# Fitting a nanobody to an acidic, partly hydrophobic patch

The chemical problem at this site is that glutamates sit right beside tyrosines and aliphatic side chains, along strand edges and loops. A binder has to cover the greasy parts without stranding carboxylates or backbone groups that would otherwise bond to water. The target is the Activator of Hsp90 ATPase homologue 1/2-like C-terminal domain-containing protein from Staphylococcus massiliensis, and the binder is a nanobody. All the structures and binding outcomes here are predicted by computer, and none has been measured.

Target sequence: MENITAMKINKDVETVFQSIVQPERIKNFWFSNSSDLWEEGKTVELTYEEYDAKVEIEVKEMIYYEYINYVWEGRNVFMEFKQDGDGTLLTVRETGFEIDSPTAVQEMIGNKEGWVYMLSCLKAYLEGDLNLRAALR

Starting nanobody: QVQLVESGGGLVQAGGSLRLSCAASGSVSDILQMGWYRQAPGKQRELVAAINSRDIIPYADSVKGRFTISRDNAKNTVYLQMNSLKPGDTAVYYCNLFIRRDGEIYKYWGQGTQVTVSS

Backbone model:
């Protein structure tokens, strides 16, 4: 089973992509700290201060300005950056939900809430220079 | 259906050069990226070099300045010029292709070509 969340962001694919991979940019809408630039083959430590959490991701594959695959807690996440007029359609696809798990649907719903929130924060940051991430504190 | 055919591997002494090529055939419209990965015995497969549809070329740090990737769009072929080869470059080199078809991304691998660099 896959959890798919998408957002149209009115900035070019280069800008949206760089906002994910660069530590100085990602902190404005998502993780408060990223230990390194995201590059294929790297393990990156991410800190989410609002929840007092640290996680590691392994960046598996990257096509600059088009596509990122990384692994988070055993799940593959795929980000696709598609040109859509003057903007970007960013699609996040999360996998690894077991069909026979009694909690799979609730996990997907909870994770989709997180994806919609992050994508909304990214959109606000890039289109309006607004930091919605702090509003949850 | 897509097929990748690698060539150009072989045995070479340290300091020597090899040129790998990989031709993609079949339904290869909307190529997003072509490139080369390598796998040495006991190690994970790693990116060596790639070239995407926007002509962005990531190289592994260990090969920067020594390897050059190029492509021939008319032939759907990618080349890897490997200069100043070191024994540490010994590996099976795999051609890799990403395409977009019907809104989905598909990934293909070649069968690999052995590169052996003797000291």
């Amino acid at each position: 089973m896959e959890n798919i969340t998408a957002m149209k962001i009115n900035k070019d694919v280069e800008t949206v992509f760089q906002s994910i991979v660069q530590p100085e940019r990602i902190k404005n809408f998502w993780f408060s700290n990223s230990s390194d630039l995201w590059e294929e083959g790297k393990t990156v430590e991410l800190t989410y201060e609002e929840y007092d959490a640290k996680v590691e991701i392994e960046v598996k594959e990257m096509i600059y300005y088009e596509y990122i695959n990384y692994v988070w807690e055993g799940r593959n996440v795929f980000m696709e950056f598609k040109q859509d007029g003057d903007g970007t359609l960013l699609t996040v696809r999360e996998t690894g939900f077991e069909i026979d798990s009694p909690t799979a649907v609730q996990e997907m719903i909870g994770n989709k809430e997180g994806w919609v929130y992050m994508l909304s924060c990214l959109k606000a940051y890039l289109e309006g220079d607004l930091n919605l991430r702090a509003a949850l504190r | 259906q897509v097929q990748l055919v690698e060539s150009g591997g072989g045995l070479v002494q340290a300091g020597g050069s090899l040129r790998l090529s990989c031709a993609a055939s079949g339904s290869v419209s909307d190529i997003l990226q072509m490139g080369w990965y390598r796998q040495a015995p006991g190690k994970q497969r790693e990116l060596v070099a790639a070239i995407n549809s926007r002509d962005i070329i990531p190289y592994a740090d260990s090969v920067k300045g020594r390897f050059t990737i190029s492509r021939d769009n008319a032939k759907n072929t990618v080349y890897l010029q490997m200069n100043s080869l070191k024994p540490g470059d010994t590996a099976v080199y795999y051609c890799n292709l990403f395409i977009r078809r019907d809104g989905e991304i598909y990934k293909y691998w070649g069968q690999g070509t052995q590169v052996t660099v003797s000291s």

Numbering runs sequentially along each chain and follows no antibody scheme. Each mutant is built on and compared with the reference, meaning the best design so far. The first reference is the starting nanobody, which the prediction cannot place on the target with confidence.

## CDR3 and CDR2 along the target's strands

F98→Y, in CDR3, is predicted to boost binding. The nanobody now has a defined position, with Y98 lying against target E40, E61, M62 and I63 and hydrogen bonding to E40 and the M62 backbone. Tyrosine keeps the ring and adds a hydroxyl, which plausibly suits a spot where nonpolar surface meets polar groups. This mutant becomes the reference.

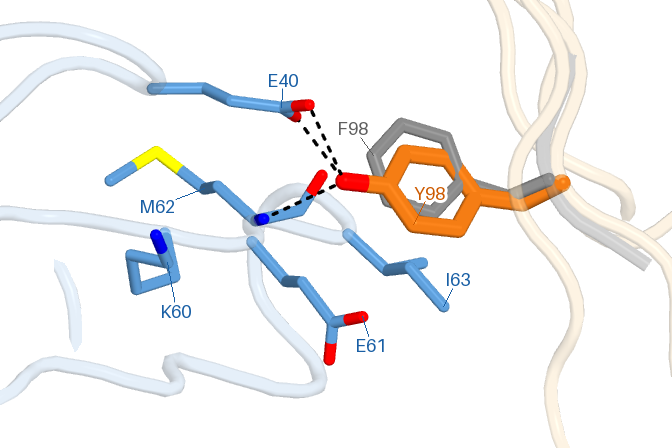
F98→Y near target E40 and K60 to I63, with the old binder laid onto the new pose; in close-ups the old side chain is gray, the new one orange and target residues blue. Each close-up shows one of several predicted models, with close polar atoms joined by dashes; the description keeps to bonds found in a majority of the models.

S53→D, in CDR2, leaves predicted binding about where it was. The serine only grazes target E66, and the aspartate has no consistent partner. Elsewhere, binder Y37 gains a hydrogen bond to target E40 while binder A50 loses contact with target Y64. The reference keeps its serine.

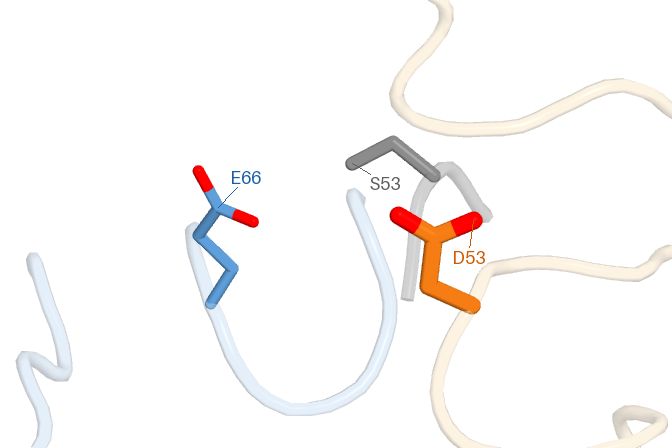
S53→D beside target E66.

N52→Q, also in CDR2, comes out behind in the prediction. The asparagine hydrogen bonds to the backbone of target Y64, whereas the glutamine mutant cannot be placed reliably. Both carry an amide, so the likely trouble is reach: an extra methylene may push the group past its partner.

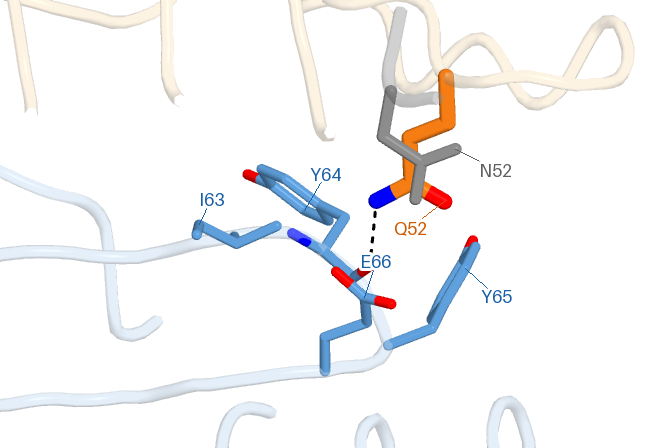
N52→Q with target I63, Y64, Y65 and E66.

Y98→N is expected to give a much weaker binder. The defined pose disappears along with the tyrosine's hydrogen bonds and its contact with target E61 to I63. Asparagine can form hydrogen bonds too, but it is probably too short to reach the same partners, and it has no ring to cover the surface.

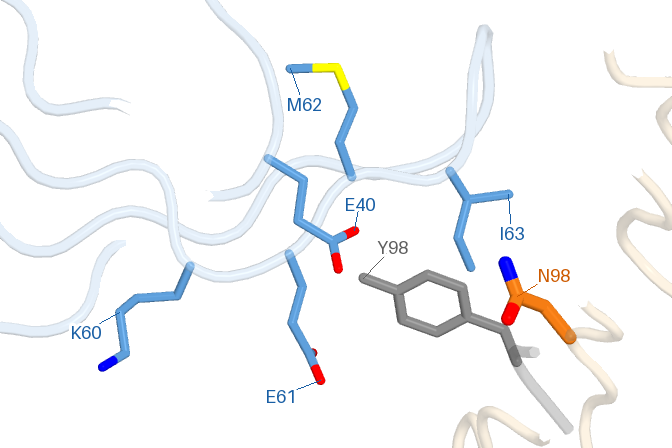
Y98→N with target E40 and K60 to I63.

With A50→Y/Y98→Q, the modelled interface deteriorates sharply. In the reference, A50 of CDR2 rests against target Y64 and Y98 lies along the neighbouring strand, but the mutant has no dependable pose. Crowding at 50 and loss of the ring at 98 are both reasonable suspects, and this pair cannot separate them.

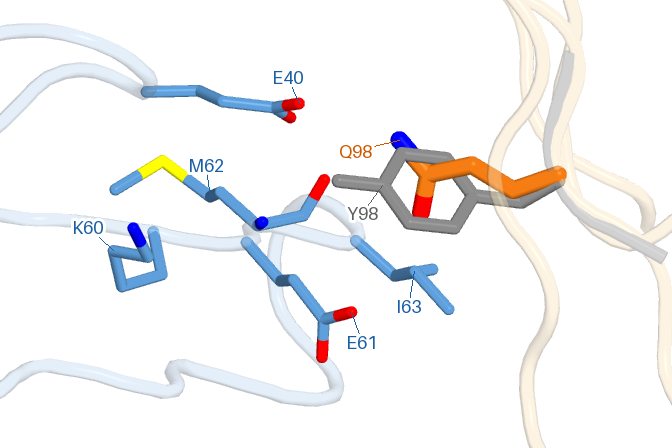
Y98→Q near target E40 and K60 to I63, with the mutant laid onto the earlier design's pose.

## CDR1 and the surface around target Y64 and Y65

Q33→W/K107→F is predicted to diminish binding greatly. Q33, in CDR1, hydrogen bonds to the backbone of target M62 and Y64 and touches I63. K107, in CDR3, forms a salt bridge with target E40 and a hydrogen bond to the K60 backbone. With aromatics in both places, the binder's position becomes uncertain. Neither ring is likely to reproduce that polar chemistry, though the blame cannot be divided between them.

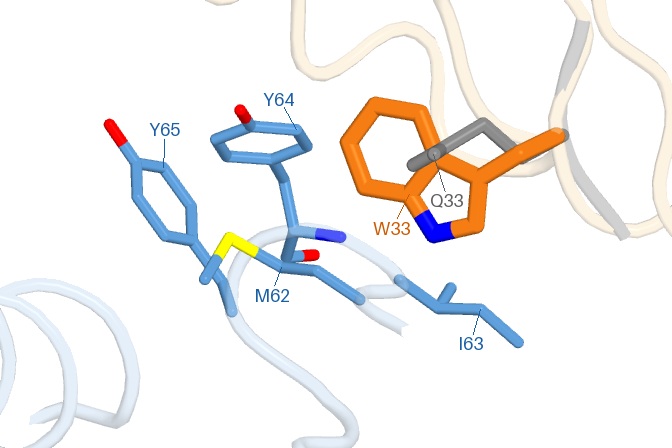
Q33→W near target M62 to Y65, with the mutant laid onto the earlier design's pose.

I56→L, in CDR2, is expected to help. Isoleucine contacts target Y65, and leucine keeps that contact while also reaching E14 on a target helix. Binder R54 now meets target Q83, binder P58 meets Y65, and binder Y37 hydrogen bonds to E39, although A50 loses its contact with Y64. Moving the branch one carbon farther out seems to let the loop seat better. L56 joins Y98 in the reference.

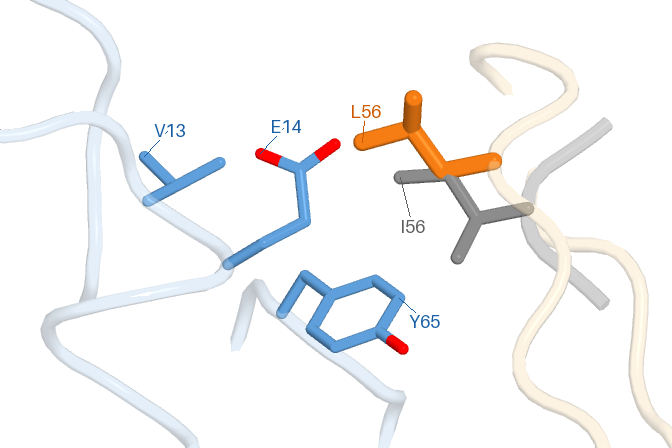
I56→L with target V13, E14 and Y65.

N52→H/P58→L falls far behind in the prediction. In this reference, N52 hydrogen bonds to both the target's Y64 backbone and E66, and P58 sits against Y64 and Y65. The mutant has no trustworthy placement. Given the glutamine result, a bulkier group at 52 is a plausible cause, but the leucine may contribute too.

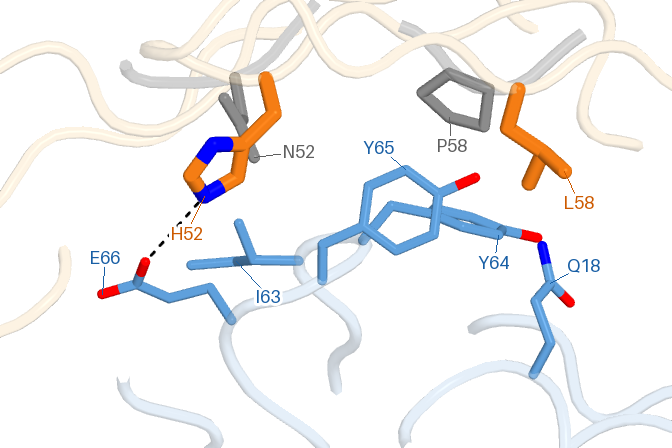
N52→H/P58→L with target Q18, I63, Y64, Y65 and E66.

L32→I/S53→H is expected to be a weaker binder. Residue 32, in CDR1, contacts target I63 either way, and H53 makes a hydrogen bond to target E66 that serine lacks. However, binder R54 loses its hold on target Q83, and binder Y37 trades its hydrogen bond to E39 for contact with E40. Those losses may outweigh the new bond, and neither substitution can be singled out.

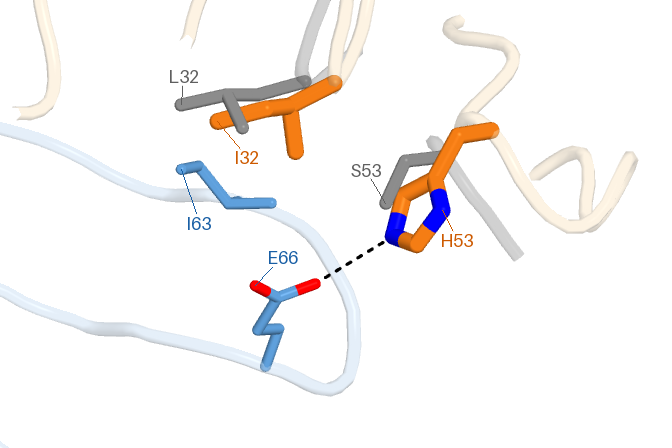
L32→I/S53→H with target I63 and E66.

Q33→E is expected to hurt badly. The glutamine's bonds to the backbone of target M62 and Y64 give way to a complex that cannot be modelled with confidence. Glutamate has almost the same shape, which points to chemistry as the cause. It cannot donate a hydrogen bond to a backbone carbonyl, and it brings negative charge to an already acidic surface.

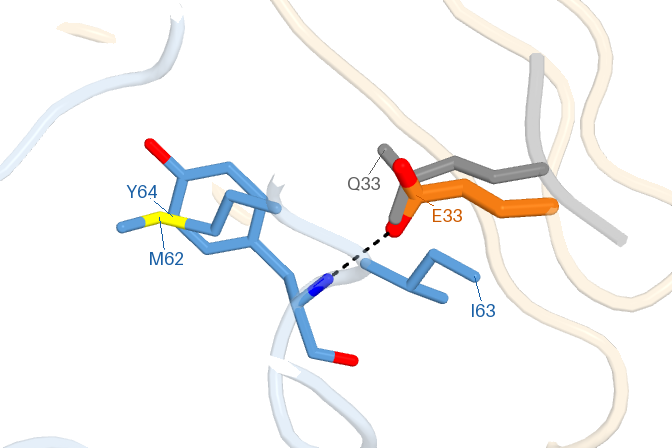
Q33→E with target M62, I63 and Y64.

P58→Y makes no appreciable difference to predicted binding. Tyrosine lies against target Y64 and Y65, as proline does. Framework residue L47 of the binder gains contact and a backbone hydrogen bond with target E39, and binder Y37 switches its bond from E39 to E40. Meanwhile, binder R54 and Y98 lose close contact with Q83 and M62, respectively. The changes appear to cancel, and proline stays.

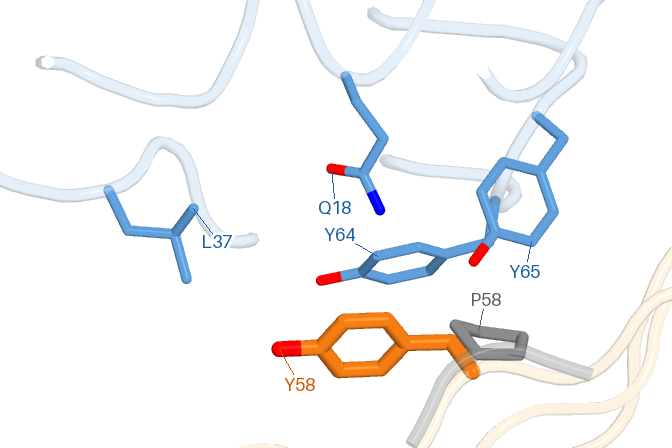
P58→Y with target Q18, L37, Y64 and Y65.

With S53→D/P58→T, the modelled interface improves greatly. T58 keeps the contacts with target Y64 and Y65. Binder L47 engages target E39 through close contact and a backbone hydrogen bond, binder Y37 gives up its bond to E39, and binder N52 settles against E66. D53 ends up near target E66, a like-charge pairing that would normally cost something.

The contacts do not explain a gain this large. Replacing proline may let the loop relax, but T58 is never tested alone, and the neutral S53→D result comes from an earlier reference. Credit therefore belongs to the pair, and both substitutions are carried forward.

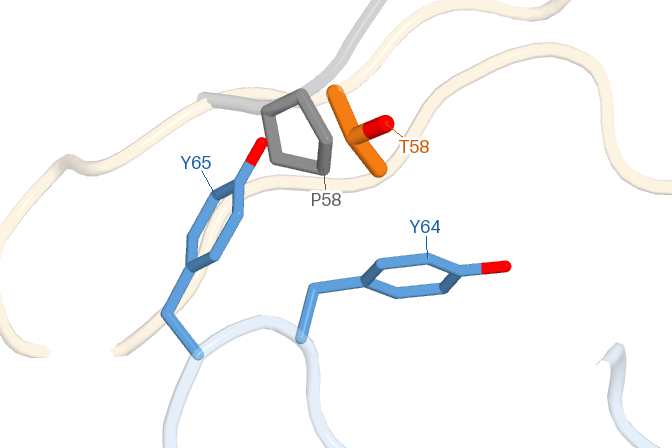
P58→T with target Y64 and Y65.

## Charges and backbone bonds from target E39 to E66

D53→R/Y98→F is predicted to diminish binding severely. R53 replaces the like-charge pairing with a salt bridge to target E66, but binder N52 loses its hydrogen bond and close contact with that same glutamate. F98 still touches target E61 and I63 but loses M62, including the backbone bond, and binder L47 loosens from E39. Arginine may be competing with N52 for E66, although the change at 98 confounds that reading.

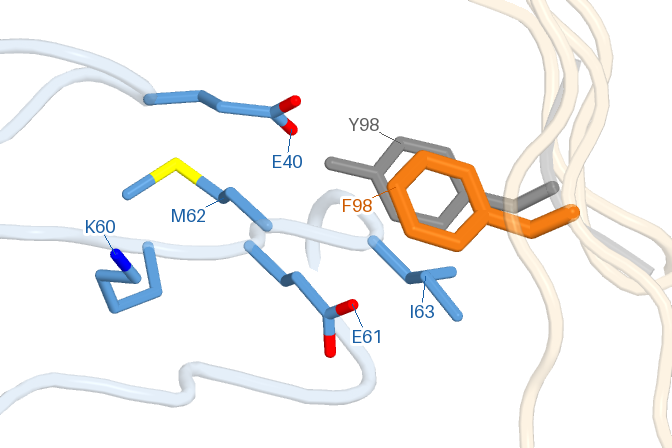
Y98→F with target E40 and K60 to I63.

N52→D comes out far behind in the prediction. Aspartate still sits against target E66, but now as a like charge, and the hydrogen bonds to E66 and the Y64 backbone are gone. Binder Q33 also loses its bond to the M62 backbone, and the L47 and R54 contacts with target E39 and Q83 fall away. Together with the glutamine result, this suggests that position 52 needs a donor at just the length asparagine provides.

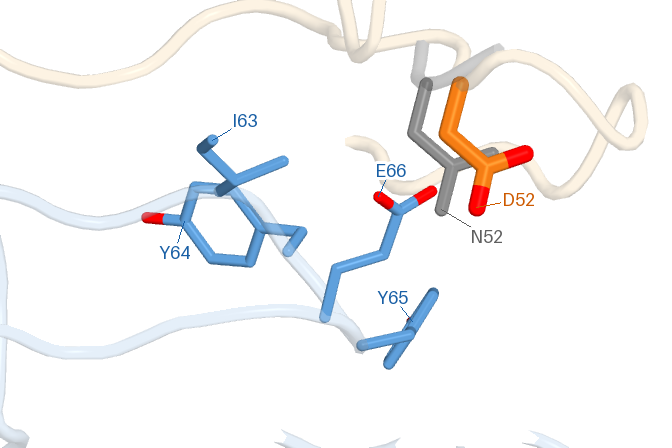
N52→D with target I63 to E66.

A50→K is expected to give a far weaker binder. Alanine only brushes target Y64, while lysine forms salt bridges with E39 and E40 and bonds to the M62 backbone. The whole pose shifts, however. Binder R54 gains a salt bridge to target E14, but Q33 loses its bonds to the M62 and Y64 backbone, and L47 loses its backbone bond to E39. The long side chain apparently wins its ion pairs by displacing a more valuable arrangement.

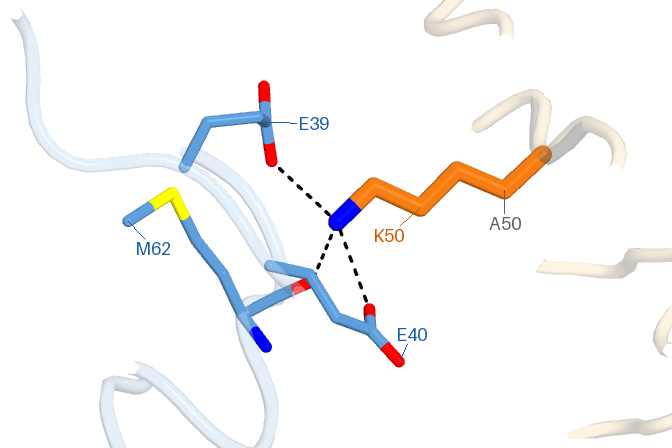
A50→K near target E39, E40 and M62, with the old binder laid onto the new pose.

Y98→F on its own is expected to hurt. The ring still covers target E61, M62 and I63, and binder Y37 gains contact with E40, but the hydrogen bond to the M62 backbone is lost. This is good evidence that the hydroxyl matters, and it agrees with the original F98→Y result. The loss is smaller than for D53→R/Y98→F, so the arginine probably adds a penalty in that mutant.

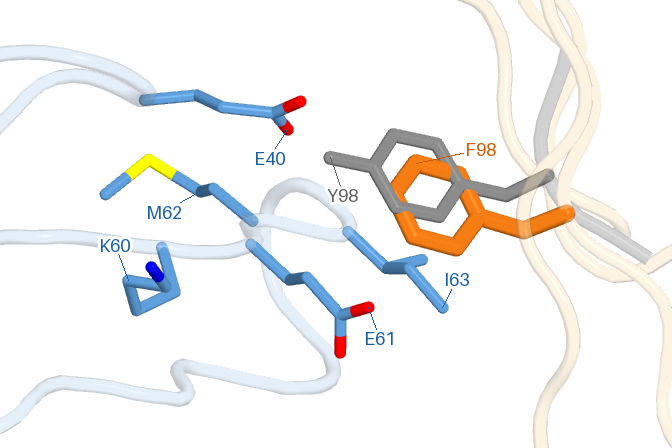
Y98→F alone, with target E40 and K60 to I63.

## The rim of the site

R100→N, in CDR3, leaves the modelled interface essentially unchanged. Neither side chain makes a persistent contact with the target. A positive charge that finds no partner seems to contribute little, even against an acidic protein. The reference keeps R100.

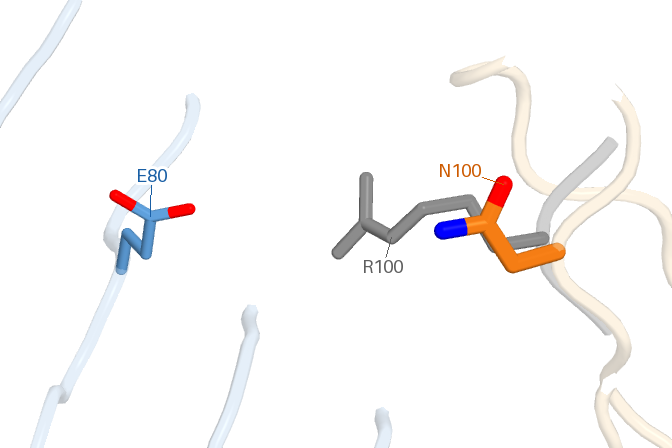
R100→N with target E80.

L56→Y is predicted to diminish binding. Tyrosine keeps the contact with target Y65 but exchanges E14 for V13, and binder R54 comes away from target Q83. That is the same contact that appears with I56→L, so leucine may have the right shape to seat this end of CDR2, with isoleucine and tyrosine both fitting less well.

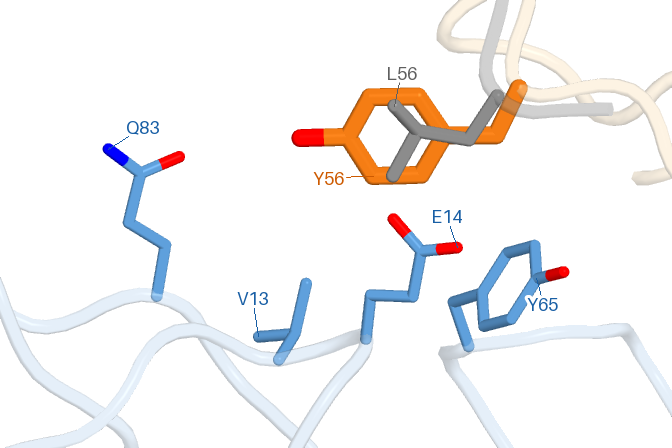
L56→Y with target V13, E14, Y65 and Q83.

## What this target wants from a binder

The best design overall carries S53→D/I56→L/P58→T/F98→Y. It has a confidently modelled interface and is predicted to bind far better than the starting nanobody.

Final nanobody: QVQLVESGGGLVQAGGSLRLSCAASGSVSDILQMGWYRQAPGKQRELVAAINDRDLITYADSVKGRFTISRDNAKNTVYLQMNSLKPGDTAVYYCNLYIRRDGEIYKYWGQGTQVTVSS

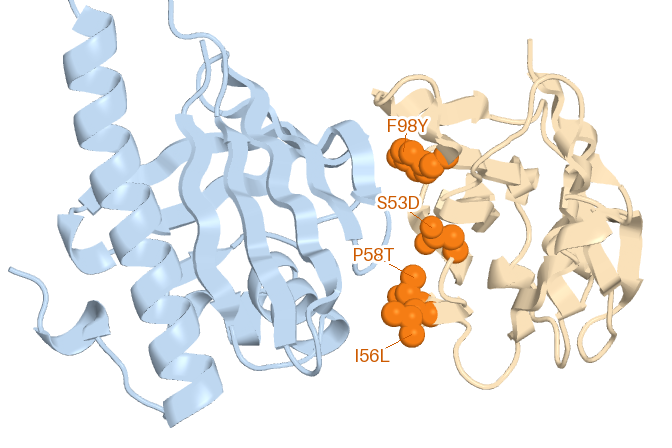
The whole final complex, with the target pale blue, the binder pale orange and the side chains that differ from the start shown as orange spheres.

The predictions favor precise hydrogen bonds to the target's backbone around M62 and Y64. On the binder, that means glutamine at 33, asparagine at 52 and tyrosine at 98, where both the ring and the hydroxyl appear to count. Binder K107 supplies a salt bridge to target E40, though its contribution is never tested alone.

Around that polar core, the predictions favor moderately sized side chains. Binder L32 and I105 cover target I63, L47 meets E39 and Y64, and L56 fits between E14 and Y65. Threonine at 58, against the target's Y64 and Y65, is favored in combination with aspartate at 53. Position 50 does best left as a small alanine, while position 100 tolerates either residue tried.

The changes to avoid, according to these predictions, are acids in place of the amides at 33 and 52, a longer side chain at 52, loss of the ring or hydroxyl at 98, and a bulky aromatic at 56. The target's glutamates make extra positive charge tempting, but the mutants that gain salt bridges through position 50 or 53 lose existing hydrogen bonds and are predicted to be much weaker binders.